# A minibinder against a peptidyl-prolyl cis-trans isomerase

The starting design is a helical minibinder of 92 residues that rests two helices and a loop against a peptidyl-prolyl cis-trans isomerase.

Target: MNKIKYLLLFLVITAAFASCKKFGAVDNFDHAGQFITDTTLIRKFITENEIPAIKHESGVFYQIIDPGEGDVKYTIDTKVSAEYEGRLLNGTVFDKSKGTPISFTLGRVIAGWQIGIPLIQKGGKIRLLIPSQYGYSNSSAGSIPPSSVLDFTVHLDDVINN

Starting design: MIYKELAEELTKLFKEKFKNVKSYKEAEKAFHEISLEYAKLLRKYSKKLSDEDKKQLNRLFNAFNIKYFPEEYEGVDYEPSEEIKKRLKKYK

The binder's second helix crosses strands bearing target Ile54, Tyr62 and Ile64. Its third helix follows the target loop from Glu50 to Ala53, and the binder loop beyond meets the helix carrying target Arg43 and Thr47. All structures and binding outcomes here are computed estimates, and none has been measured.

Each variant changes binder residues in the baseline, the best design so far, and is compared with it.

## The outer edges

K25N, A39L and Y78N alter a salt bridge to target Glu57, packing against target Ile64 and Ile65, and a contact with target Thr47, respectively. Together they are predicted to impair binding severely. The bridge and the Thr47 contact vanish, and binder Leu39 keeps only target Ile65. The binder shifts, perhaps to accommodate the larger side chain.

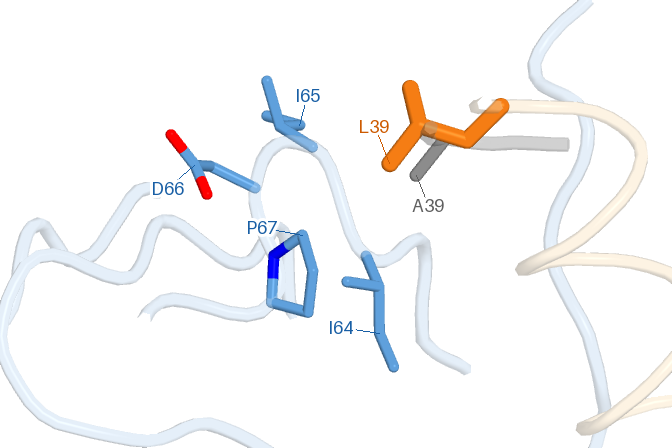
A39L beside target Ile64 through Pro67, with the old side chain gray, the new one orange and target residues blue. In every panel, a dashed line is a polar contact in that particular model; a bond that most other predictions lack is treated as absent in the text.

L36G, N65Y and E72Y replace residues that touch target Ile64, hydrogen-bond to the target Ala53 backbone and pair with target Arg43. The modeled complex suggests little change in binding. Binder Tyr65 finds target Ile54 and the Lys55 backbone, while binder Tyr72 keeps a backbone bond to target Arg43. The new contacts may offset the lost packing and salt bridge.

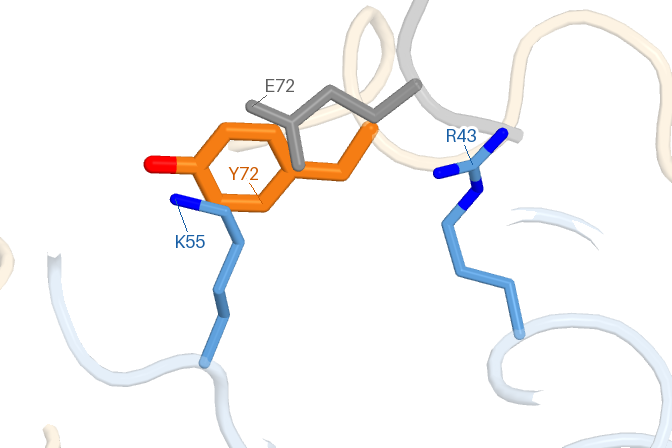
E72Y beside target Arg43 and Lys55.

A39L, R43N and N65R change the contact with target Ile64 and Ile65, a salt bridge to target Asp66 and the bond to target Ala53. Given these, the design is expected to bind far worse. Binder Arg65 keeps that bond and adds target Ile46 and Thr47, but the bridge disappears and the binder moves. Lost charge pairing and crowding at position 39 are both plausible causes.

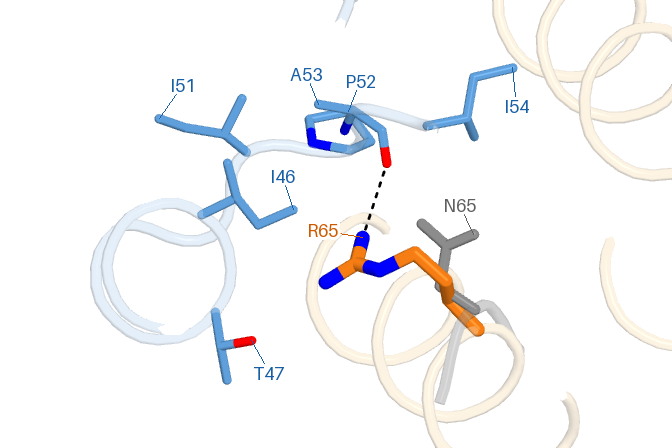
N65R near target Ile46, Thr47 and Ala53.

## The target's Glu50 loop and neighboring helix

L36A, N58L and R59L replace the leucine on target Ile64 and two partners of target Glu50, one bonding to its backbone and one pairing with its charge. Predicted affinity trails the baseline by a wide margin. The binder cannot be placed reliably, so its new contacts are unknown, but leucine side chains can supply neither polar interaction.

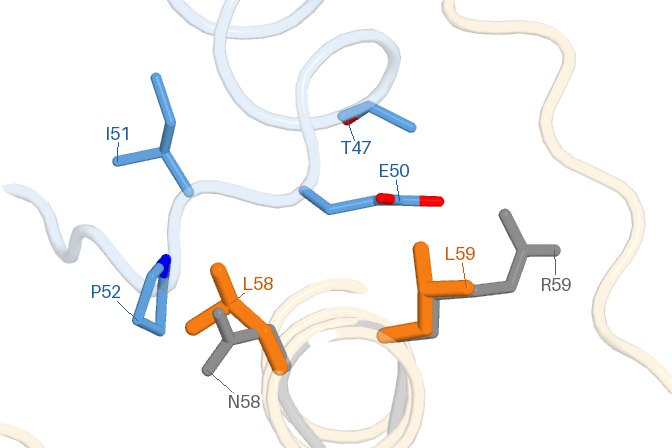
N58L and R59L, overlaid on the baseline pose, near target Glu50 and Pro52.

E72Q and Y78R change loop residues that pair with target Arg43 and lean on target Thr47. The predicted result is a worse binder. Binder Gln72 retains only its backbone bond, and binder Arg78 merely grazes target Phe35 and Ile36. A looser hold on the target helix may explain why the binder repositions.

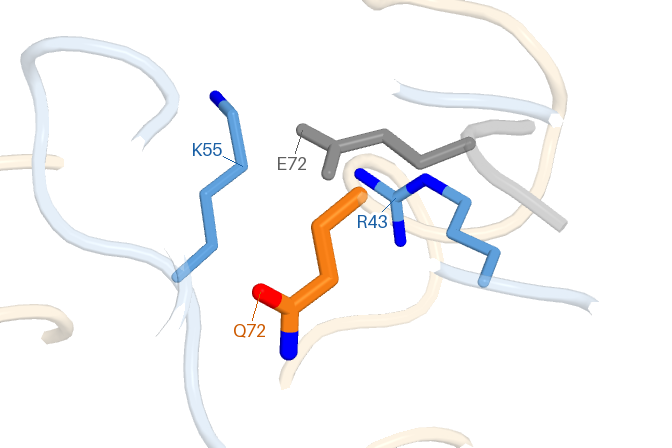
E72Q beside target Arg43 and Lys55.

## Along the target's strands

K25R and L36A alter the bridge to target Glu57 and the packing on target Ile64. The complex is expected to be about as tight as before. Binder Arg25 makes no lasting contact, suggesting that the bridge is dispensable. Binder Ala36 meets target Pro67, while binder Ser35 takes over at target Ile64.

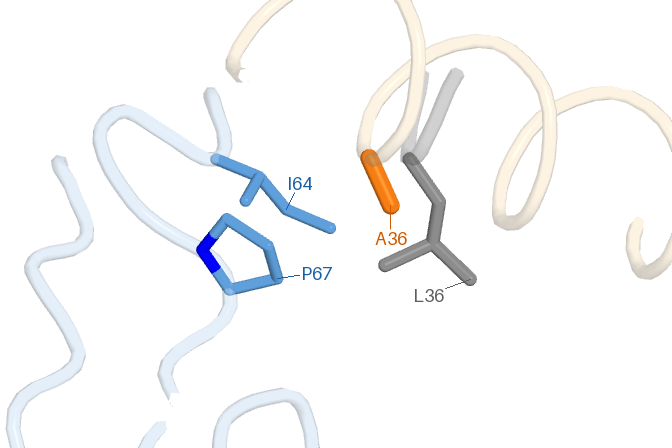
L36A beside target Ile64 and Pro67.

R43H and Y73Q replace the partner of target Asp66 and the ring lying on target Arg43. They are predicted to impair binding. Binder His43 touches target Asp66 and bonds to the Ile65 backbone but forms no salt bridge, and binder Gln73 disengages. Either loss could underlie the accompanying shift in pose.

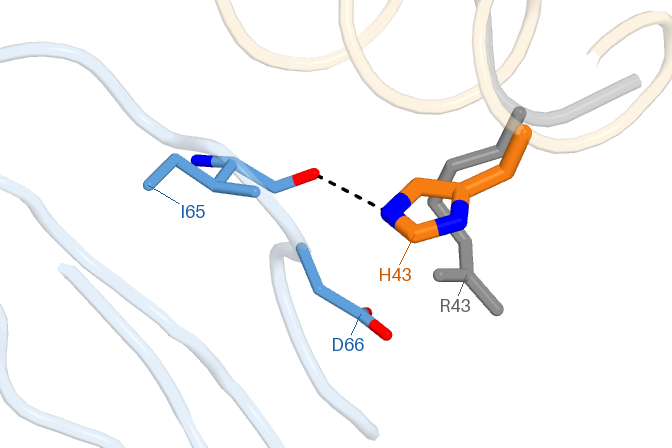
R43H beside target Ile65 and Asp66.

H32I and N62V remove a histidine that bonds to target Tyr62 and touches Leu119, and an asparagine that bonds to the target backbone at Ile46 and Ile51. The modeled complex suggests looser binding. Binder Ile32 only brushes the surface, and binder Val62 rests on target Thr47. That packing apparently cannot repay the lost interactions.

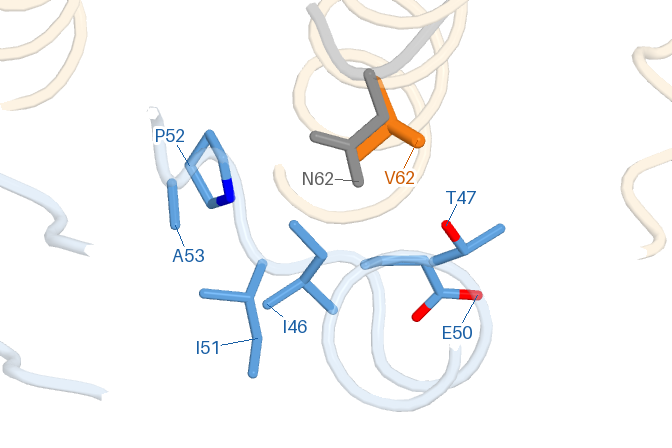
N62V near target Ile46, Thr47 and Ile51.

E28Q, A39W and E72W change a glutamate close to the like charge of target Glu57, the alanine on target Ile64 and Ile65, and the partner of target Arg43. With them, the design is predicted to bind worse. Binder Gln28 meets target His56, and binder Trp72 meets target Lys55. Binder Trp39 reaches target Asp66 and Pro67, possibly displacing binder Arg43, which loses its salt bridge.

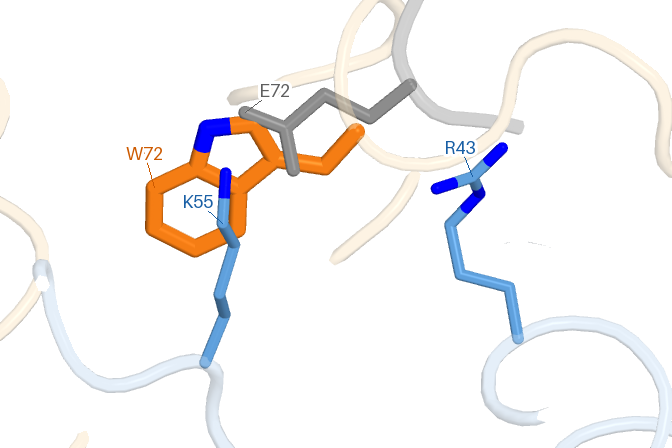
E72W beside target Arg43 and Lys55.

## Around the binder's third helix and loop

R59K and I84V change the arginine paired with target Glu50 and an isoleucine with no stable target contact. This is expected to be a weaker binder. Neither new residue holds the target, and the pose moves. The missing bridge may matter, though the contacts do not explain why lysine, also positive, fails to form it here.

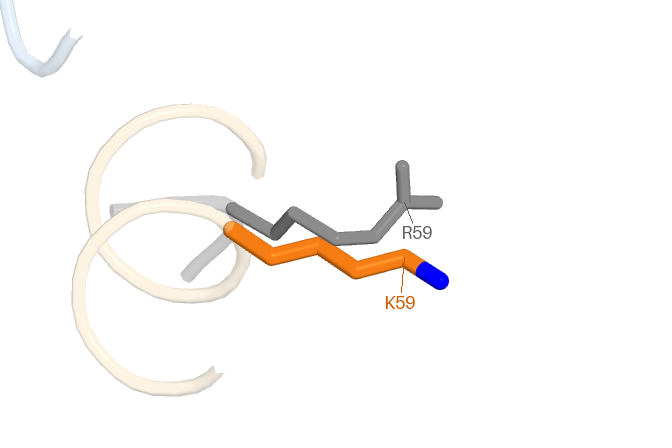
R59K, with the old binder overlaid on the new pose and no target residue near enough to draw.

K25R and N65Y alter the bridge to target Glu57 and the bond to the target Ala53 backbone. The complex is predicted to be about as tight as the baseline's. Binder Arg25 keeps the bridge this time, and binder Tyr65 again lies on target Ile54 and bonds to the Lys55 backbone, apparently an even trade.

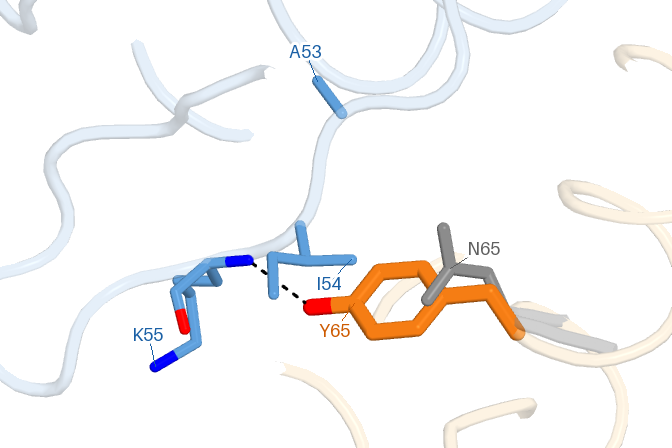
N65Y beside target Ala53, Ile54 and Lys55.

K55I, R59A and Y73K replace two positive residues on target Glu50 and the ring on target Arg43. They are expected to weaken binding greatly. Binder Ile55 still touches target Glu50, but the salt bridge is gone, binder Lys73 finds no partner and the pose shifts. Weakening two neighboring holds at once may explain the size of the loss.

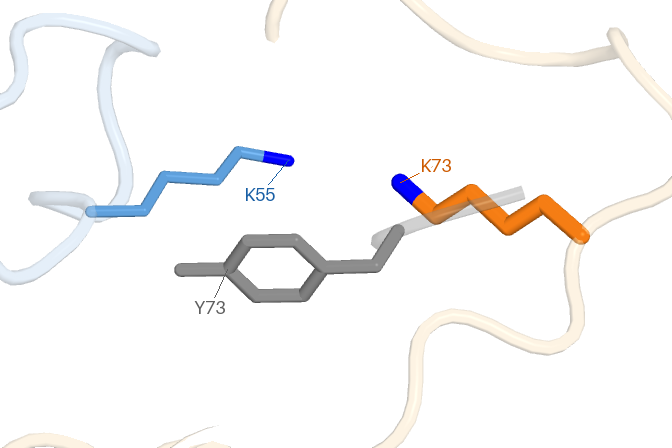
Y73K near target Lys55, with the old binder overlaid on the new pose.

Y24A and N58E change residues that hydrogen-bond to target Lys55 and the target Glu50 backbone. Modeling points to much looser binding. Both bonds disappear, and binder Glu58 keeps only target Pro52. Unlike an amide, its carboxylate cannot donate a hydrogen bond, and it may also repel target Glu50.

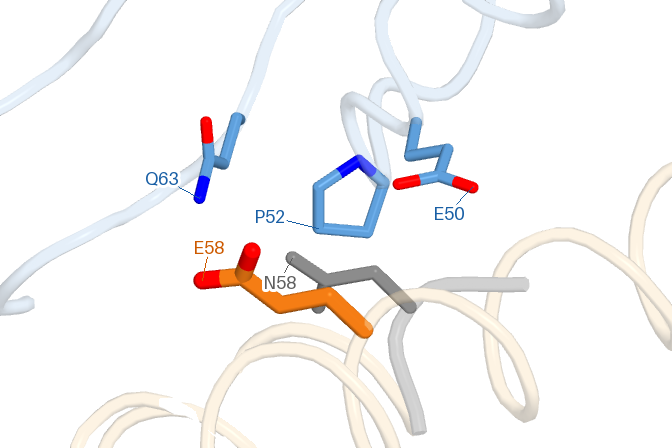
N58E near target Glu50, Pro52 and Gln63.

N58V, E72D and Y73R replace that same asparagine and two loop residues on target Arg43. So changed, the design is predicted to bind far worse. In a displaced pose, binder Asp72 and Arg73 bond to the target backbone at Lys55 and Ala53. This seems a poor exchange for the backbone bonds lost by binder positions 58 and 62.

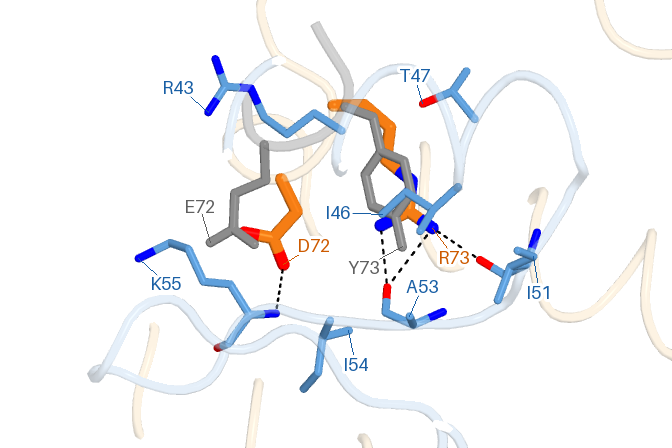
E72D and Y73R near target Arg43, Ile46, Ala53 and Lys55, with the old binder overlaid on the new pose.

L36V, Y38F and N58Q are conservative changes to residues on target Ile64, Pro52 and Glu50, respectively. Expected affinity falls below the baseline's. Binder Val36 moves to target Pro67, while binder Phe38 and Gln58 both touch target Pro52. The bond to the target Glu50 backbone is lost, suggesting that the amide's reach matters as well as its chemistry.

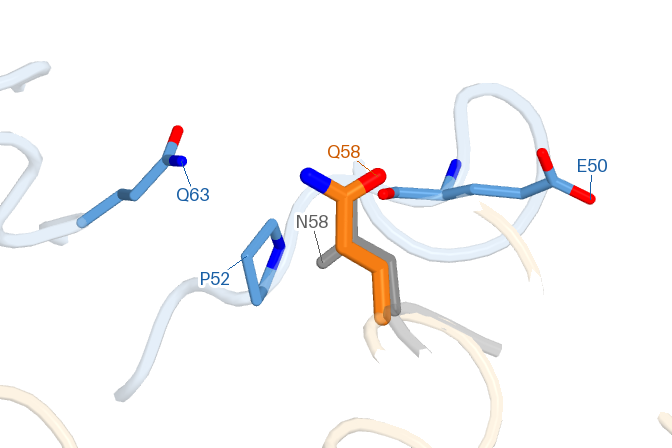
N58Q near target Glu50, Pro52 and Gln63.

R59K, N62I and Y73W change the partner of target Glu50, the asparagine bonded to target Ile46 and Ile51, and the ring on target Arg43. This is predicted to be a better binder, and all three changes enter the baseline. Here binder Lys59 keeps the salt bridge, and binder Ile62 nestles against target Thr47, Glu50 and Ile51. Binder Trp73 spreads across target Arg43, Ile46, Thr47 and Phe61. Broader nonpolar burial plausibly outweighs the lost hydrogen bonds, though no single change can be credited.

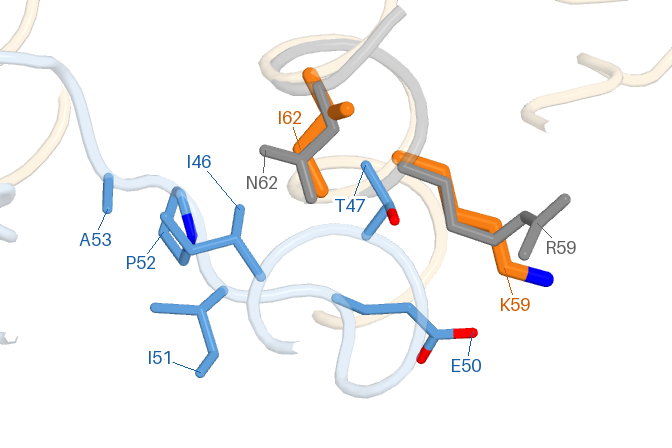
N62I and R59K near target Thr47, Glu50 and Ile51.

F31A and G75D replace a ring on target Ile54 and a loop glycine with no lasting target contact. The complex is expected to be tighter than the new baseline's, and both changes are carried forward. Binder Ala31 still reaches target Ile54, while binder Asp75 hydrogen-bonds to target Thr40 and pairs with target Arg43. These polar contacts offer a reason, although the smaller residue at 31 may also contribute.

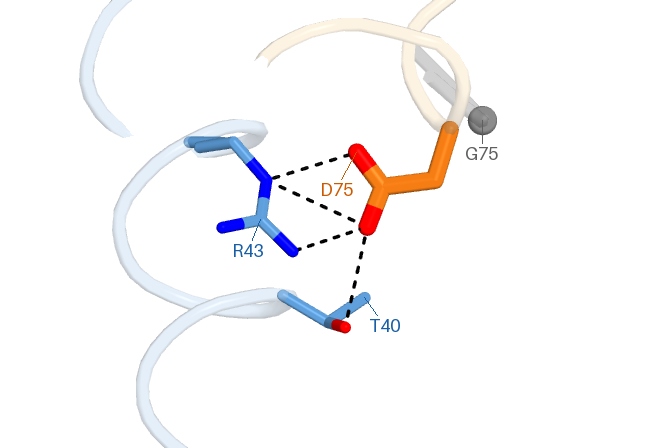
G75D beside target Thr40 and Arg43.

L36M, N58L and F61L alter contacts with target Ile64 and Pro67, the bond to the target Glu50 backbone, and a ring spanning target Pro52 and Ile54. They are predicted to impair binding severely. Binder Met36 keeps only target Pro67, and both leucines touch only target Pro52. Thinner packing may compound the loss of the hydrogen bond.

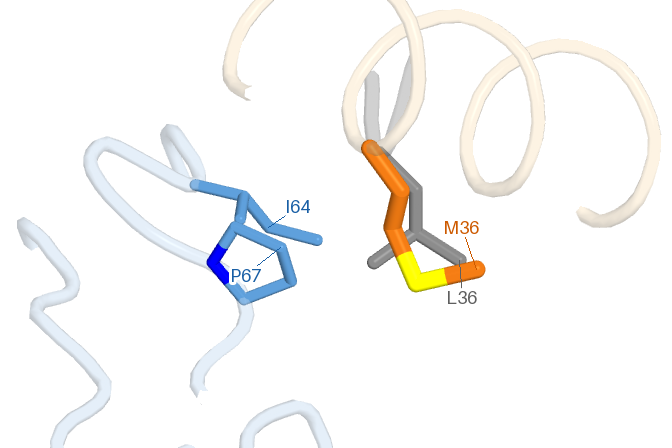
L36M beside target Ile64 and Pro67.

## The interface as a whole

The best design by prediction carries F31A, R59K, N62I, Y73W and G75D.

Final design: MIYKELAEELTKLFKEKFKNVKSYKEAEKAAHEISLEYAKLLRKYSKKLSDEDKKQLNKLFIAFNIKYFPEEWEDVDYEPSEEIKKRLKKYK

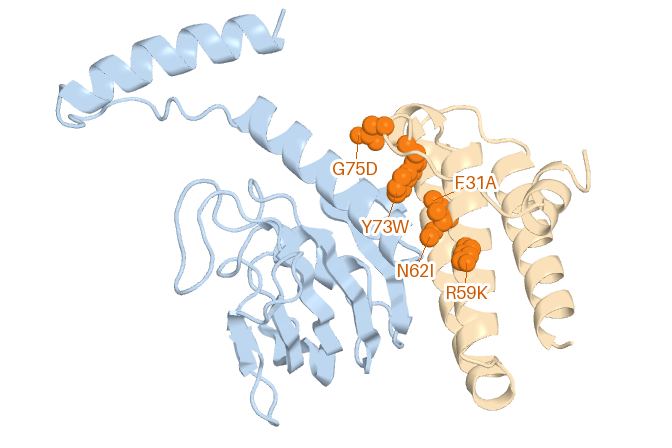
The final complex, with the target pale blue, the binder pale orange and side chains that differ from the start as orange spheres.

Along the target's Glu50 loop, the predictions favor asparagine at binder position 58 and a positive side chain at 59 that reaches the glutamate. Every variant replacing Asn58 fares worse, though each carries other changes too. Against the target helix, they favor a combination of binder Ile62 and Trp73 for broad packing, with an acid at 75 facing target Arg43.

Over the strands, the favored design keeps binder His32 on target Tyr62, a small residue at 39, and binder Arg43 paired with target Asp66. Aromatic rings at binder positions 38 and 61 cover target Pro52. Binder positions 25, 31, 36, 65 and 72 tolerate at least some substitution.

Because the changes come in groups, these preferences remain inferences. The predictions argue against bulk at 39, flexible polar side chains at 73, and any change that gives up the backbone bond to target Glu50 or the salt bridges to target Glu50 and Asp66.